The target is a bacterial protein annotated as a purine-nucleoside phosphorylase. The site considered here is a surface of loops and neighbouring strands, which an 88-residue minibinder faces with its second and third helices.

Target sequence: MHKILVSSCLLGCKVRYDGDSNLVTDEVFKSWRDEGRLVSVCPETAGGLPIPRSACEIVGGDGRTVLVYKAKVLSKIGEDFSAEYIKGAEAVLELVKKHSIKIAVLKKNSPSCGNQQIYDGTFSNNKMDGYGVTASLLMQNDVKVFNEDQLLQASQFLEELKRR

Starting binder sequence: NRLRALIRKGKIGIKILRIVMKNPKASLEKFRSAIQSLYIAMSDIKQFVKENKDELSEEELKEAYELLDEAAKLLEEAREEYEERKSQ

Co-folded model of the target and the binder:
Amino acid sequence: MHKILVSSCLLGCKVRYDGDSNLVTDEVFKSWRDEGRLVSVCPETAGGLPIPRSACEIVGGDGRTVLVYKAKVLSKIGEDFSAEYIKGAEAVLELVKKHSIKIAVLKKNSPSCGNQQIYDGTFSNNKMDGYGVTASLLMQNDVKVFNEDQLLQASQFLEELKRR
Amino acid sequence: NRLRALIRKGKIGIKILRIVMKNPKASLEKFRSAIQSLYIAMSDIKQFVKENKDELSEEELKEAYELLDEAAKLLEEAREEYEERKSQ
């Protein structure tokens, strides 16, 4: 049975409803949960970040550049959490390998989990194209990463995996 | 020493960001880069102070904290200006 990695925050959130597509995506997520496919993780907690924690942005690049030590994950007051974000990504990758996971649904725009956009490192509520630290590491390790707005695409990919 | 080199980089970062803020035709990319560079300089100074506090004089600590305070105030202004220019 193919397992699906999910950000823990998505398990407590209602998915958006916009007519038929919202109803369909909510049913898809519920189906996965009922089938026992979900493996949940919080990469930030897995990396040793406290709760509550400072909001962070990647400064100087995106998750790919953090993984090679050429960018940093900073709080608004300049605290460096790069090591914790990298440690969390590595912990998630271990979980992915343990369960032979090929598909993840992660929180959009997060410095850990963003799969299309992230905040641009100016702490001014601006986004850019790029990947979070955990999302980057998973993509480099043969995991297809979707966000909570892409549940239909994630479901289609799961059906493709079942045919292999 | 190492701290003074970091403080010098921070002072350069402050100067560059002020120049960018005074030039209304500076590109958004240049403005973003100047903000990011100052955040990185601040993080380097904070980390060095944290790791080496017992080896630093009161005067060195004062100089570092004065720079960090100046940078924080400038970054607050810069974020507002950057957001305004991006919305144009």

One part of the site comprises target Val59 and the stretch from Lys72 to Asp80, and the other runs from target Asp120 to Met128. All structures and binding effects described here are computed, and only experiments could confirm them. Each candidate is made from and compared with the template, the best design so far, which at first is the starting binder.

The first candidate carries Ser43→Tyr in helix 2, where the serine hydrogen-bonds to target Lys72 and rests against Leu74. The edit is predicted to reduce affinity greatly. The binder can no longer be placed reliably on the target, so the tyrosine's contacts are unknown. A plausible reading is that the ring needs more room than this position offers, and serine is retained.

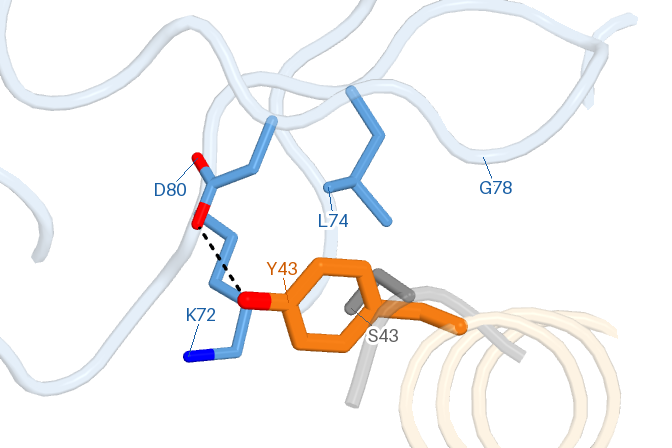
Ser43→Tyr beside target Lys72, Leu74, Gly78 and Asp80, with the old side chain gray, the new one orange and target residues blue. Throughout, dashed lines are the polar contacts of just the one model drawn; some don't hold up in repeat predictions, and the text doesn't count them.

The next candidate combines Tyr39→Gln and Met42→Ile in helix 2 with Arg79→His in helix 3. Tyr39 and Arg79 both lie against target Lys76 and Phe123, while Met42 grazes target Ile77. This variant's predicted binding is far weaker than the template's. No dependable bound arrangement emerges. Losing the aromatic packing of Tyr39 may contribute, but the three effects cannot be separated.

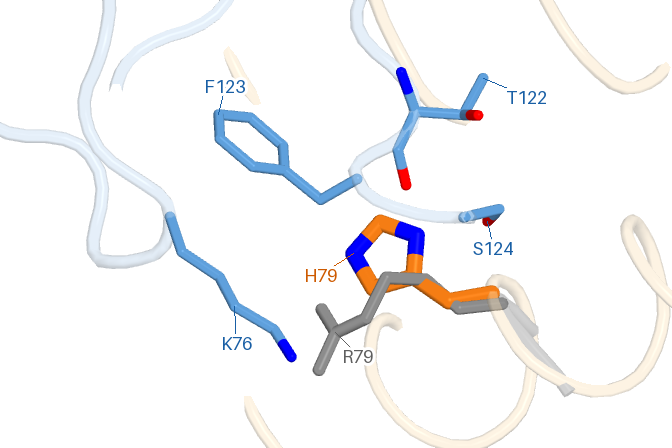
Arg79→His with target Lys76, Thr122, Phe123 and Ser124.

Glu83→Lys reverses the charge of a helix 3 residue that touches target Ser124. Modelled engagement of the target intensifies. The lysine also touches Ser124, and binder Lys86 loses a hydrogen bond to target Asn126, so the contacts do not explain the gain. A longer-range electrostatic effect is possible. Lys83 becomes part of the template.

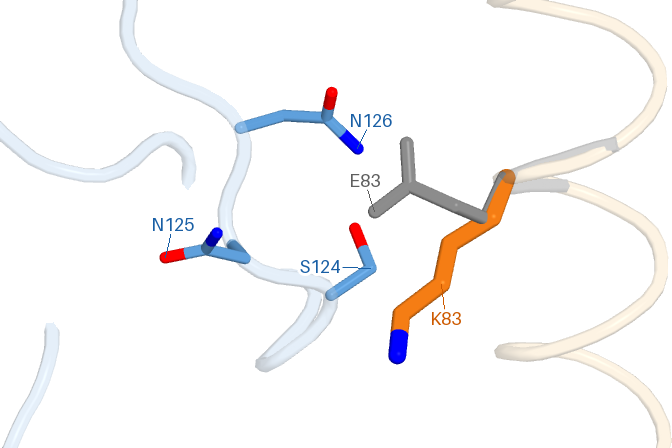
Glu83→Lys beside target Ser124, Asn125 and Asn126.

Lys46→Ala, Arg79→Asp and Tyr82→Asn are made together. Lys46, in helix 2, contacts target Ile77 and hydrogen-bonds to its backbone. In helix 3, Arg79 meets target Thr122 and Phe123 near Lys76, while Tyr82 hydrogen-bonds to target Asp120 and lies against Thr122 and Asn126. If you make these edits, predicted binding goes down sharply, and no reliable complex is obtained. An aspartate might seem a good neighbour for target Lys76, but any such benefit is outweighed, perhaps by the removal of hydrogen bonds from both parts of the site.

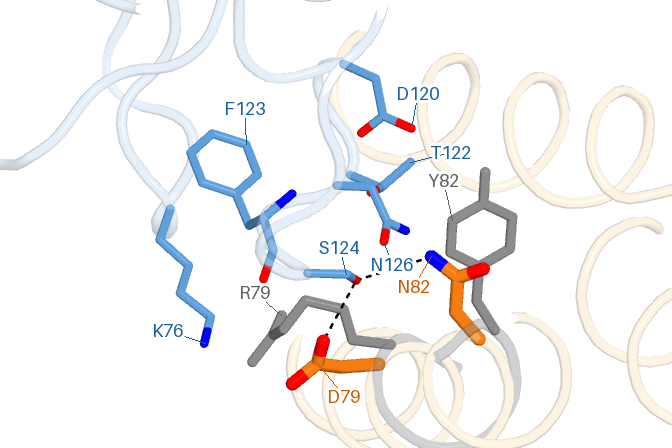
Arg79→Asp and Tyr82→Asn with target Lys76, Asp120, Thr122, Phe123 and Asn126.

Ser43→Arg replaces the serine that, in the current template, sits against target Leu74. Under this edit, the interface is expected to become much weaker. The arginine reaches target Lys72, Leu74 and Asp80, forming a salt bridge with the aspartate. However, it brings positive charge close to Lys72, whose salt bridge with binder Asp44 disappears. Crowding and repulsion probably cost more than the new ion pair provides, and Ser43 stays.

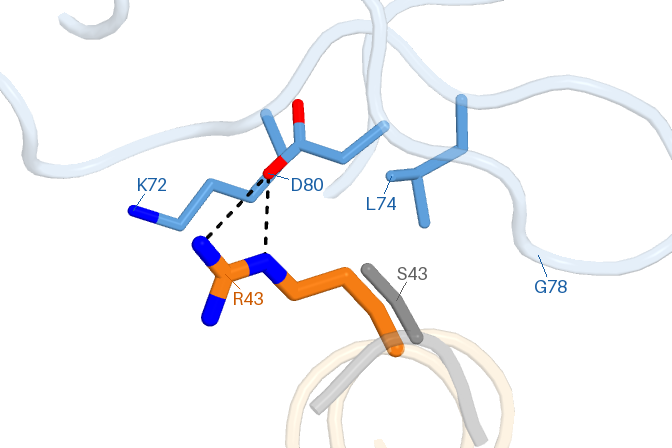
Ser43→Arg among target Lys72, Leu74, Gly78 and Asp80.

Glu77→Lys reverses a charge on helix 3 at a position with no persistent target contact. The prediction classes this edit as roughly affinity-neutral. The lysine finds no lasting partner either, which is presumably why its charge matters little. The template keeps Glu77.

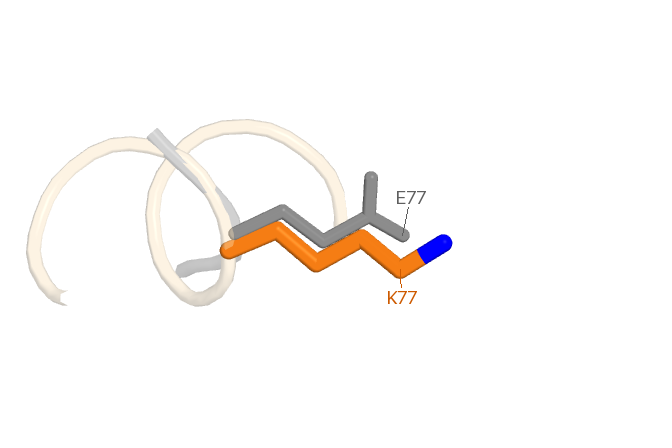
Glu77→Lys, with no target residue near enough to be drawn.

Tyr82→Thr shortens the side chain that hydrogen-bonds to target Asp120 and covers Thr122 and Asn126. Binding of this variant is computed to be about on par with the template's. Threonine only brushes target Ser124 and Asn126, but hydrogen bonds appear from binder Tyr39 to the backbone of target Lys76 and from binder Lys86 to target Asn126. These may offset the missing ring. The template is unchanged.

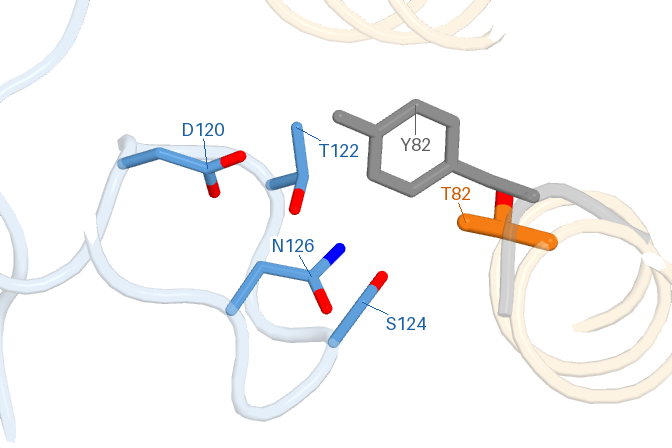
Tyr82→Thr with target Asp120, Thr122, Ser124 and Asn126.

Tyr82→Met exchanges the same tyrosine, with the same contacts, for a flexible nonpolar residue. Predicted engagement of the target strengthens. Methionine makes only glancing contact with target Thr122, Ser124 and Asn126. Elsewhere, binder Arg32 gains a salt bridge with target Asp120, and binder Tyr39 gains contact with target Leu74 and a hydrogen bond to the Lys76 backbone. The benefit therefore seems indirect, arising from how helix 2 settles on the site. Met82 joins Lys83 in the template.

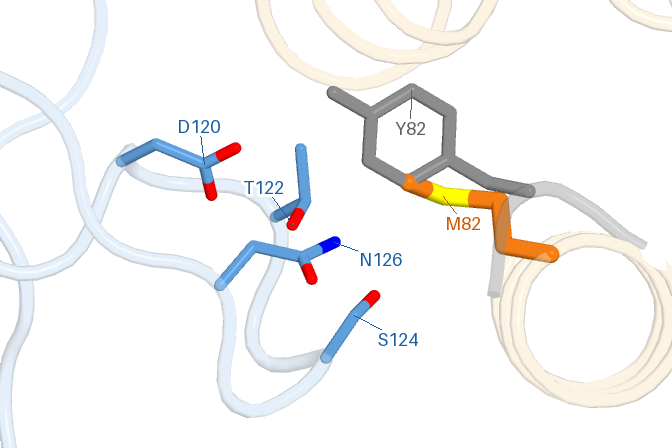
Tyr82→Met with target Asp120, Thr122, Ser124 and Asn126.

The following candidate carries Ala71→Ile, Arg79→Ala and Met82→Tyr, all in helix 3. Ala71 has no regular target partner, Arg79 touches target Phe123 and the like-charged Lys76, and Met82 skims the loop around target Ser124. If you make these edits, predicted binding goes up, and this candidate becomes the template.

Ile71 stays clear of the target, Ala79 meets target Ser124, and Tyr82 recovers its earlier contacts. Binder Arg32 trades its salt bridge with target Asp120 for a hydrogen bond to that residue's backbone, and binder Ser43 switches a hydrogen bond from target Lys72 to the Gly78 backbone. Binder Lys83 again touches Ser124, while Tyr39 loses its backbone hydrogen bond. Relief of repulsion between Arg79 and target Lys76 is a reasonable explanation, although no candidate isolates it.

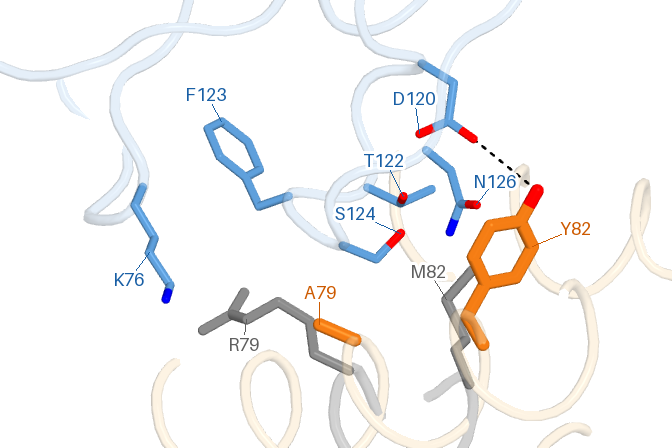
Arg79→Ala and Met82→Tyr with target Lys76, Asp120, Phe123, Ser124 and Asn126.

Arg32→Tyr, Ile35→Met and Lys83→Asp all face one target loop. In helix 2, Arg32 bonds to the backbone of target Asp120 and, like Ile35, leans on Thr122, while Lys83 touches target Ser124. Under these edits, the modelled interface becomes neither appreciably stronger nor weaker. Tyr32 and Met35 reproduce their predecessors' contacts, and Asp83 hydrogen-bonds to target Asn126. Binder Tyr39 and Met42 gain packing, but Ser43 and Tyr82 lose their hydrogen bonds. The changes appear to cancel, and none is carried forward.

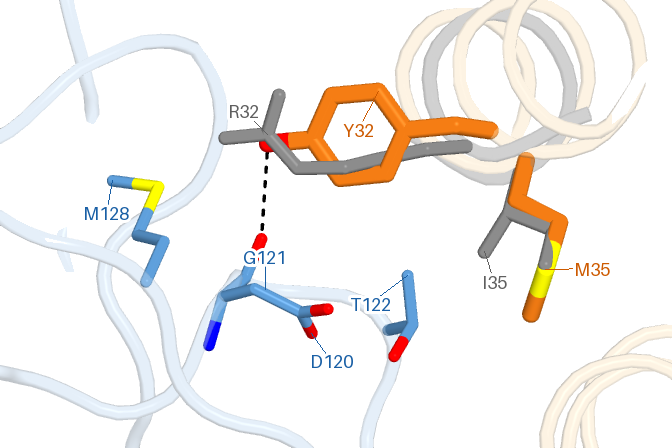
Arg32→Tyr and Ile35→Met beside target Asp120, Gly121, Thr122 and Met128.

Ser43→Thr adds a methyl group to the residue that touches target Leu74 and hydrogen-bonds to the Gly78 backbone. The edit is predicted to be affinity-reducing. Threonine keeps both interactions and also presses against target Gly78 and Asp80. Taken with the tyrosine and arginine candidates, this suggests a space so tight that added contact amounts to crowding. Serine remains.

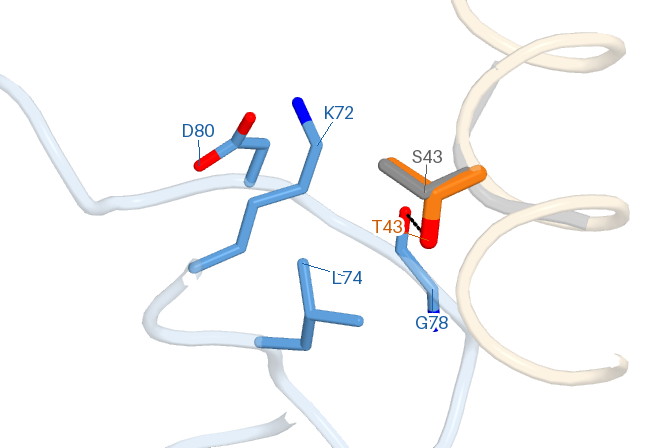
Ser43→Thr among target Lys72, Leu74, Gly78 and Asp80.

Asp44→Glu lengthens the helix 2 side chain that forms a salt bridge with target Lys72. This variant's computed binding is about level with the template's. The glutamate holds no steady contact, binder Ser43 loses its bond to target Gly78, and binder Lys83 leaves target Ser124. The salt bridge thus appears to contribute little, as is common for ion pairs that compete with water. Asp44 is kept.

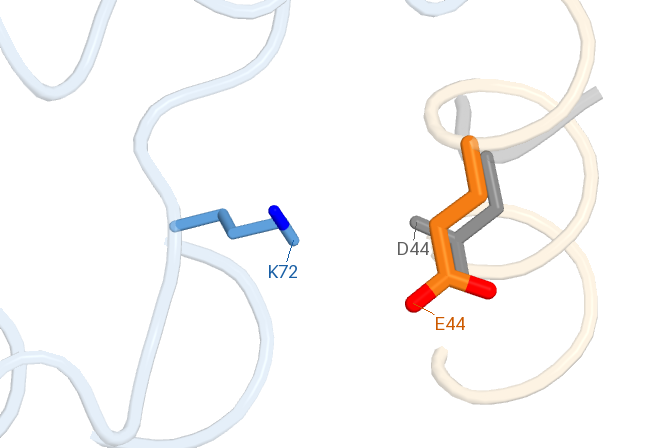
Asp44→Glu with target Lys72.

Ile40→Glu, Ser43→Leu and Lys86→Thr span both helices. Ile40 packs against target Val59 and Lys72, Ser43 meets target Leu74 and Gly78, and Lys86 touches target Asn126 while bonding to the Lys127 backbone. If you make these edits, expected binding falls steeply. The binder adopts a different pose, in which Glu40 and Leu43 lack stable partners and Thr86 touches target Gln140. A charge facing nonpolar Val59 and extra bulk at binder position 43 are both plausible causes, and the template stands.

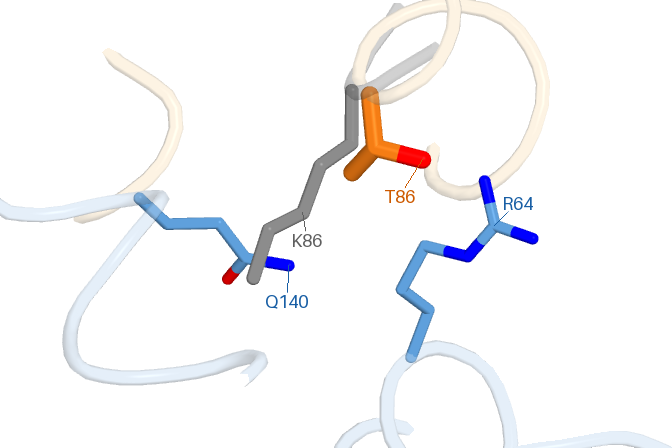
Lys86→Thr with target Arg64 and Gln140, the template being overlaid on the candidate's pose.

Another candidate combines Lys25→Glu, Met42→Arg and Lys46→Val. Lys25 lies in a binder loop without sustained target contact, whereas Met42 and Lys46 both touch target Ile77, the lysine also bonding to its backbone. Under these edits, the interface is predicted to become weaker, so they are not adopted. Glu25 remains free, and Arg42 keeps the Ile77 contact while bonding to the backbone of target Lys76, but Val46 scarcely reaches Ile77 and Gly78. Binder Gln47 gains contact with target Asp80, while binder Arg32, Ile40 and Lys83 each lose an interaction. Valine's side chain cannot donate a hydrogen bond, which may account for part of the decline.

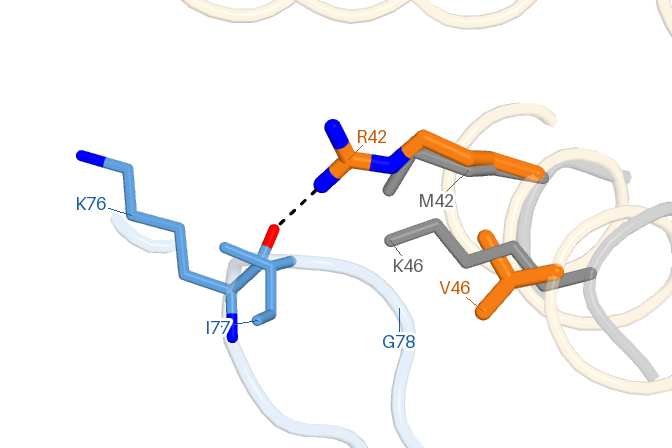
Met42→Arg and Lys46→Val beside target Lys76, Ile77 and Gly78.

Tyr39→Met, Lys46→Ser and Lys83→Arg alter, respectively, the ring against target Lys76 and Phe123, the link to target Ile77, and the contact with target Ser124. Computed engagement of the target wanes. Met39 touches target Leu74 and Phe123, and Arg83 still meets Ser124, but Ser46 has no lasting contact and binder Ile40 parts from target Lys72. Serine is probably too short to stand in for Lys46, though the loss of the ring may matter too.

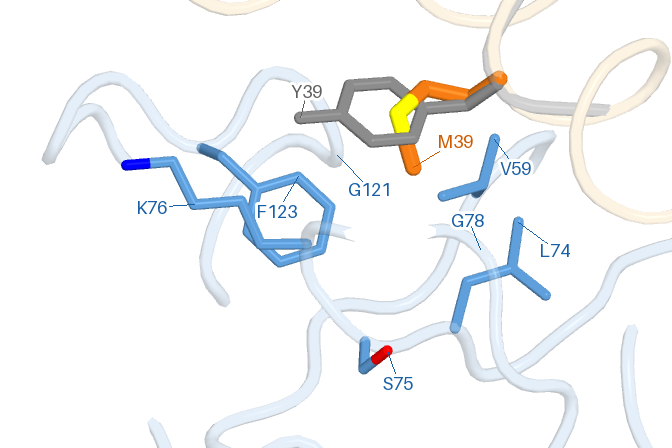
Tyr39→Met with target Val59, Leu74, Lys76 and Phe123.

Arg32→Trp and Ile35→Tyr replace the residues facing target Asp120 and Thr122, and Lys83→Leu replaces the one touching target Ser124. Together they are predicted to be strongly affinity-reducing, leaving no trustworthy bound structure. Since Tyr32 with Met35 is tolerated in an earlier candidate, two large rings on adjacent helical turns may exceed the available space. A contribution from Leu83 cannot be excluded.

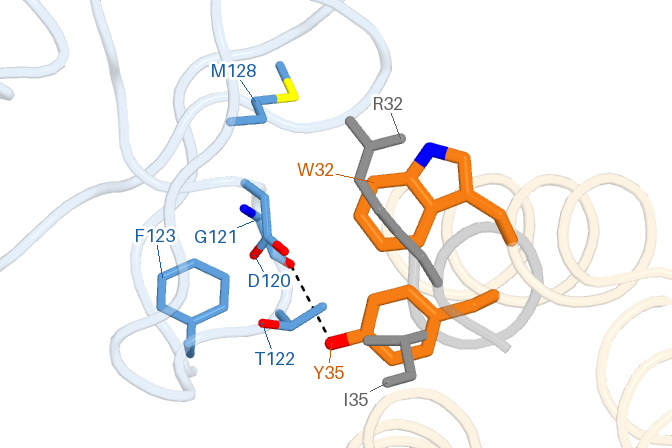
Arg32→Trp and Ile35→Tyr with target Asp120, Thr122, Phe123 and Met128.

Ile35→Asn, Ile40→Val and Lys46→Ala run along helix 2. Ile35 rests on target Thr122, Ile40 on target Val59 and Lys72, and Lys46 holds target Ile77. This variant's binding is predicted to be far weaker than the template's. Asn35 still touches Thr122, but Val40 makes only faint contact with target Val59, Lys72 and Leu74, and Ala46 makes none that persists. Thinner nonpolar packing and a missing hydrogen bond probably add up, in unknown shares.

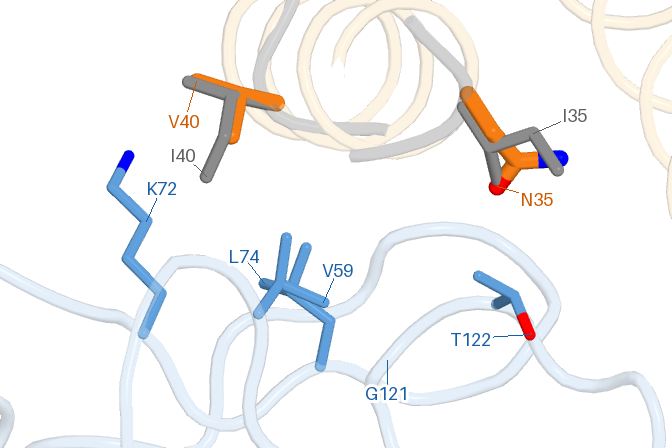
Ile40→Val and Ile35→Asn with target Val59, Lys72, Leu74 and Thr122.

The best design overall is the template carrying Ala71→Ile, Arg79→Ala and Glu83→Lys, with its original tyrosine back at position 82. It is predicted to bind far better than the starting binder, and its interface is modelled with confidence.

Final binder sequence: NRLRALIRKGKIGIKILRIVMKNPKASLEKFRSAIQSLYIAMSDIKQFVKENKDELSEEELKEAYELLDEIAKLLEEAAEEYKERKSQ

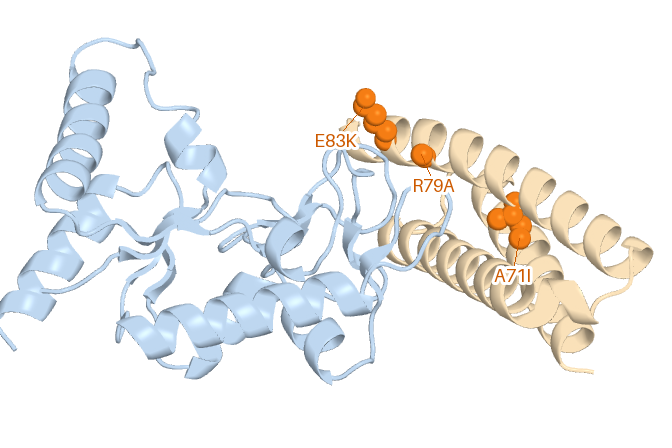
The whole final complex, with the target pale blue, the binder pale orange, and binder Ile71, Ala79 and Lys83 as orange spheres.

The predictions favor a binder whose second helix bridges both parts of the site. Nonpolar packing comes from Ile35 on target Thr122, Tyr39 on target Lys76 and Phe123, Ile40 on target Val59 and Lys72, and Met42 on target Ile77. Polar side chains hold the target's loop backbone: Arg32 and Gln36 at Asp120, Ser43 at Gly78, and Lys46 at Ile77. The clearest preference is for a small residue at binder position 43, where even threonine is unfavorable. A long hydrogen-bond donor at 46, an aromatic ring at 39 and isoleucine at 40 also seem preferred, although that evidence comes only from combined edits.

On helix 3, the predictions favor lysine over glutamate at 83 and, less certainly, a small neutral residue at 79. Tyr82 and Lys86 meet the loop around target Asn126, but position 82 also accepts methionine or threonine, much as position 44 accepts either acid. The changes to avoid are added bulk at 43 and, more tentatively, short side chains at 46, paired large rings at 32 and 35, and positive charge crowded against target Lys72 or Lys76.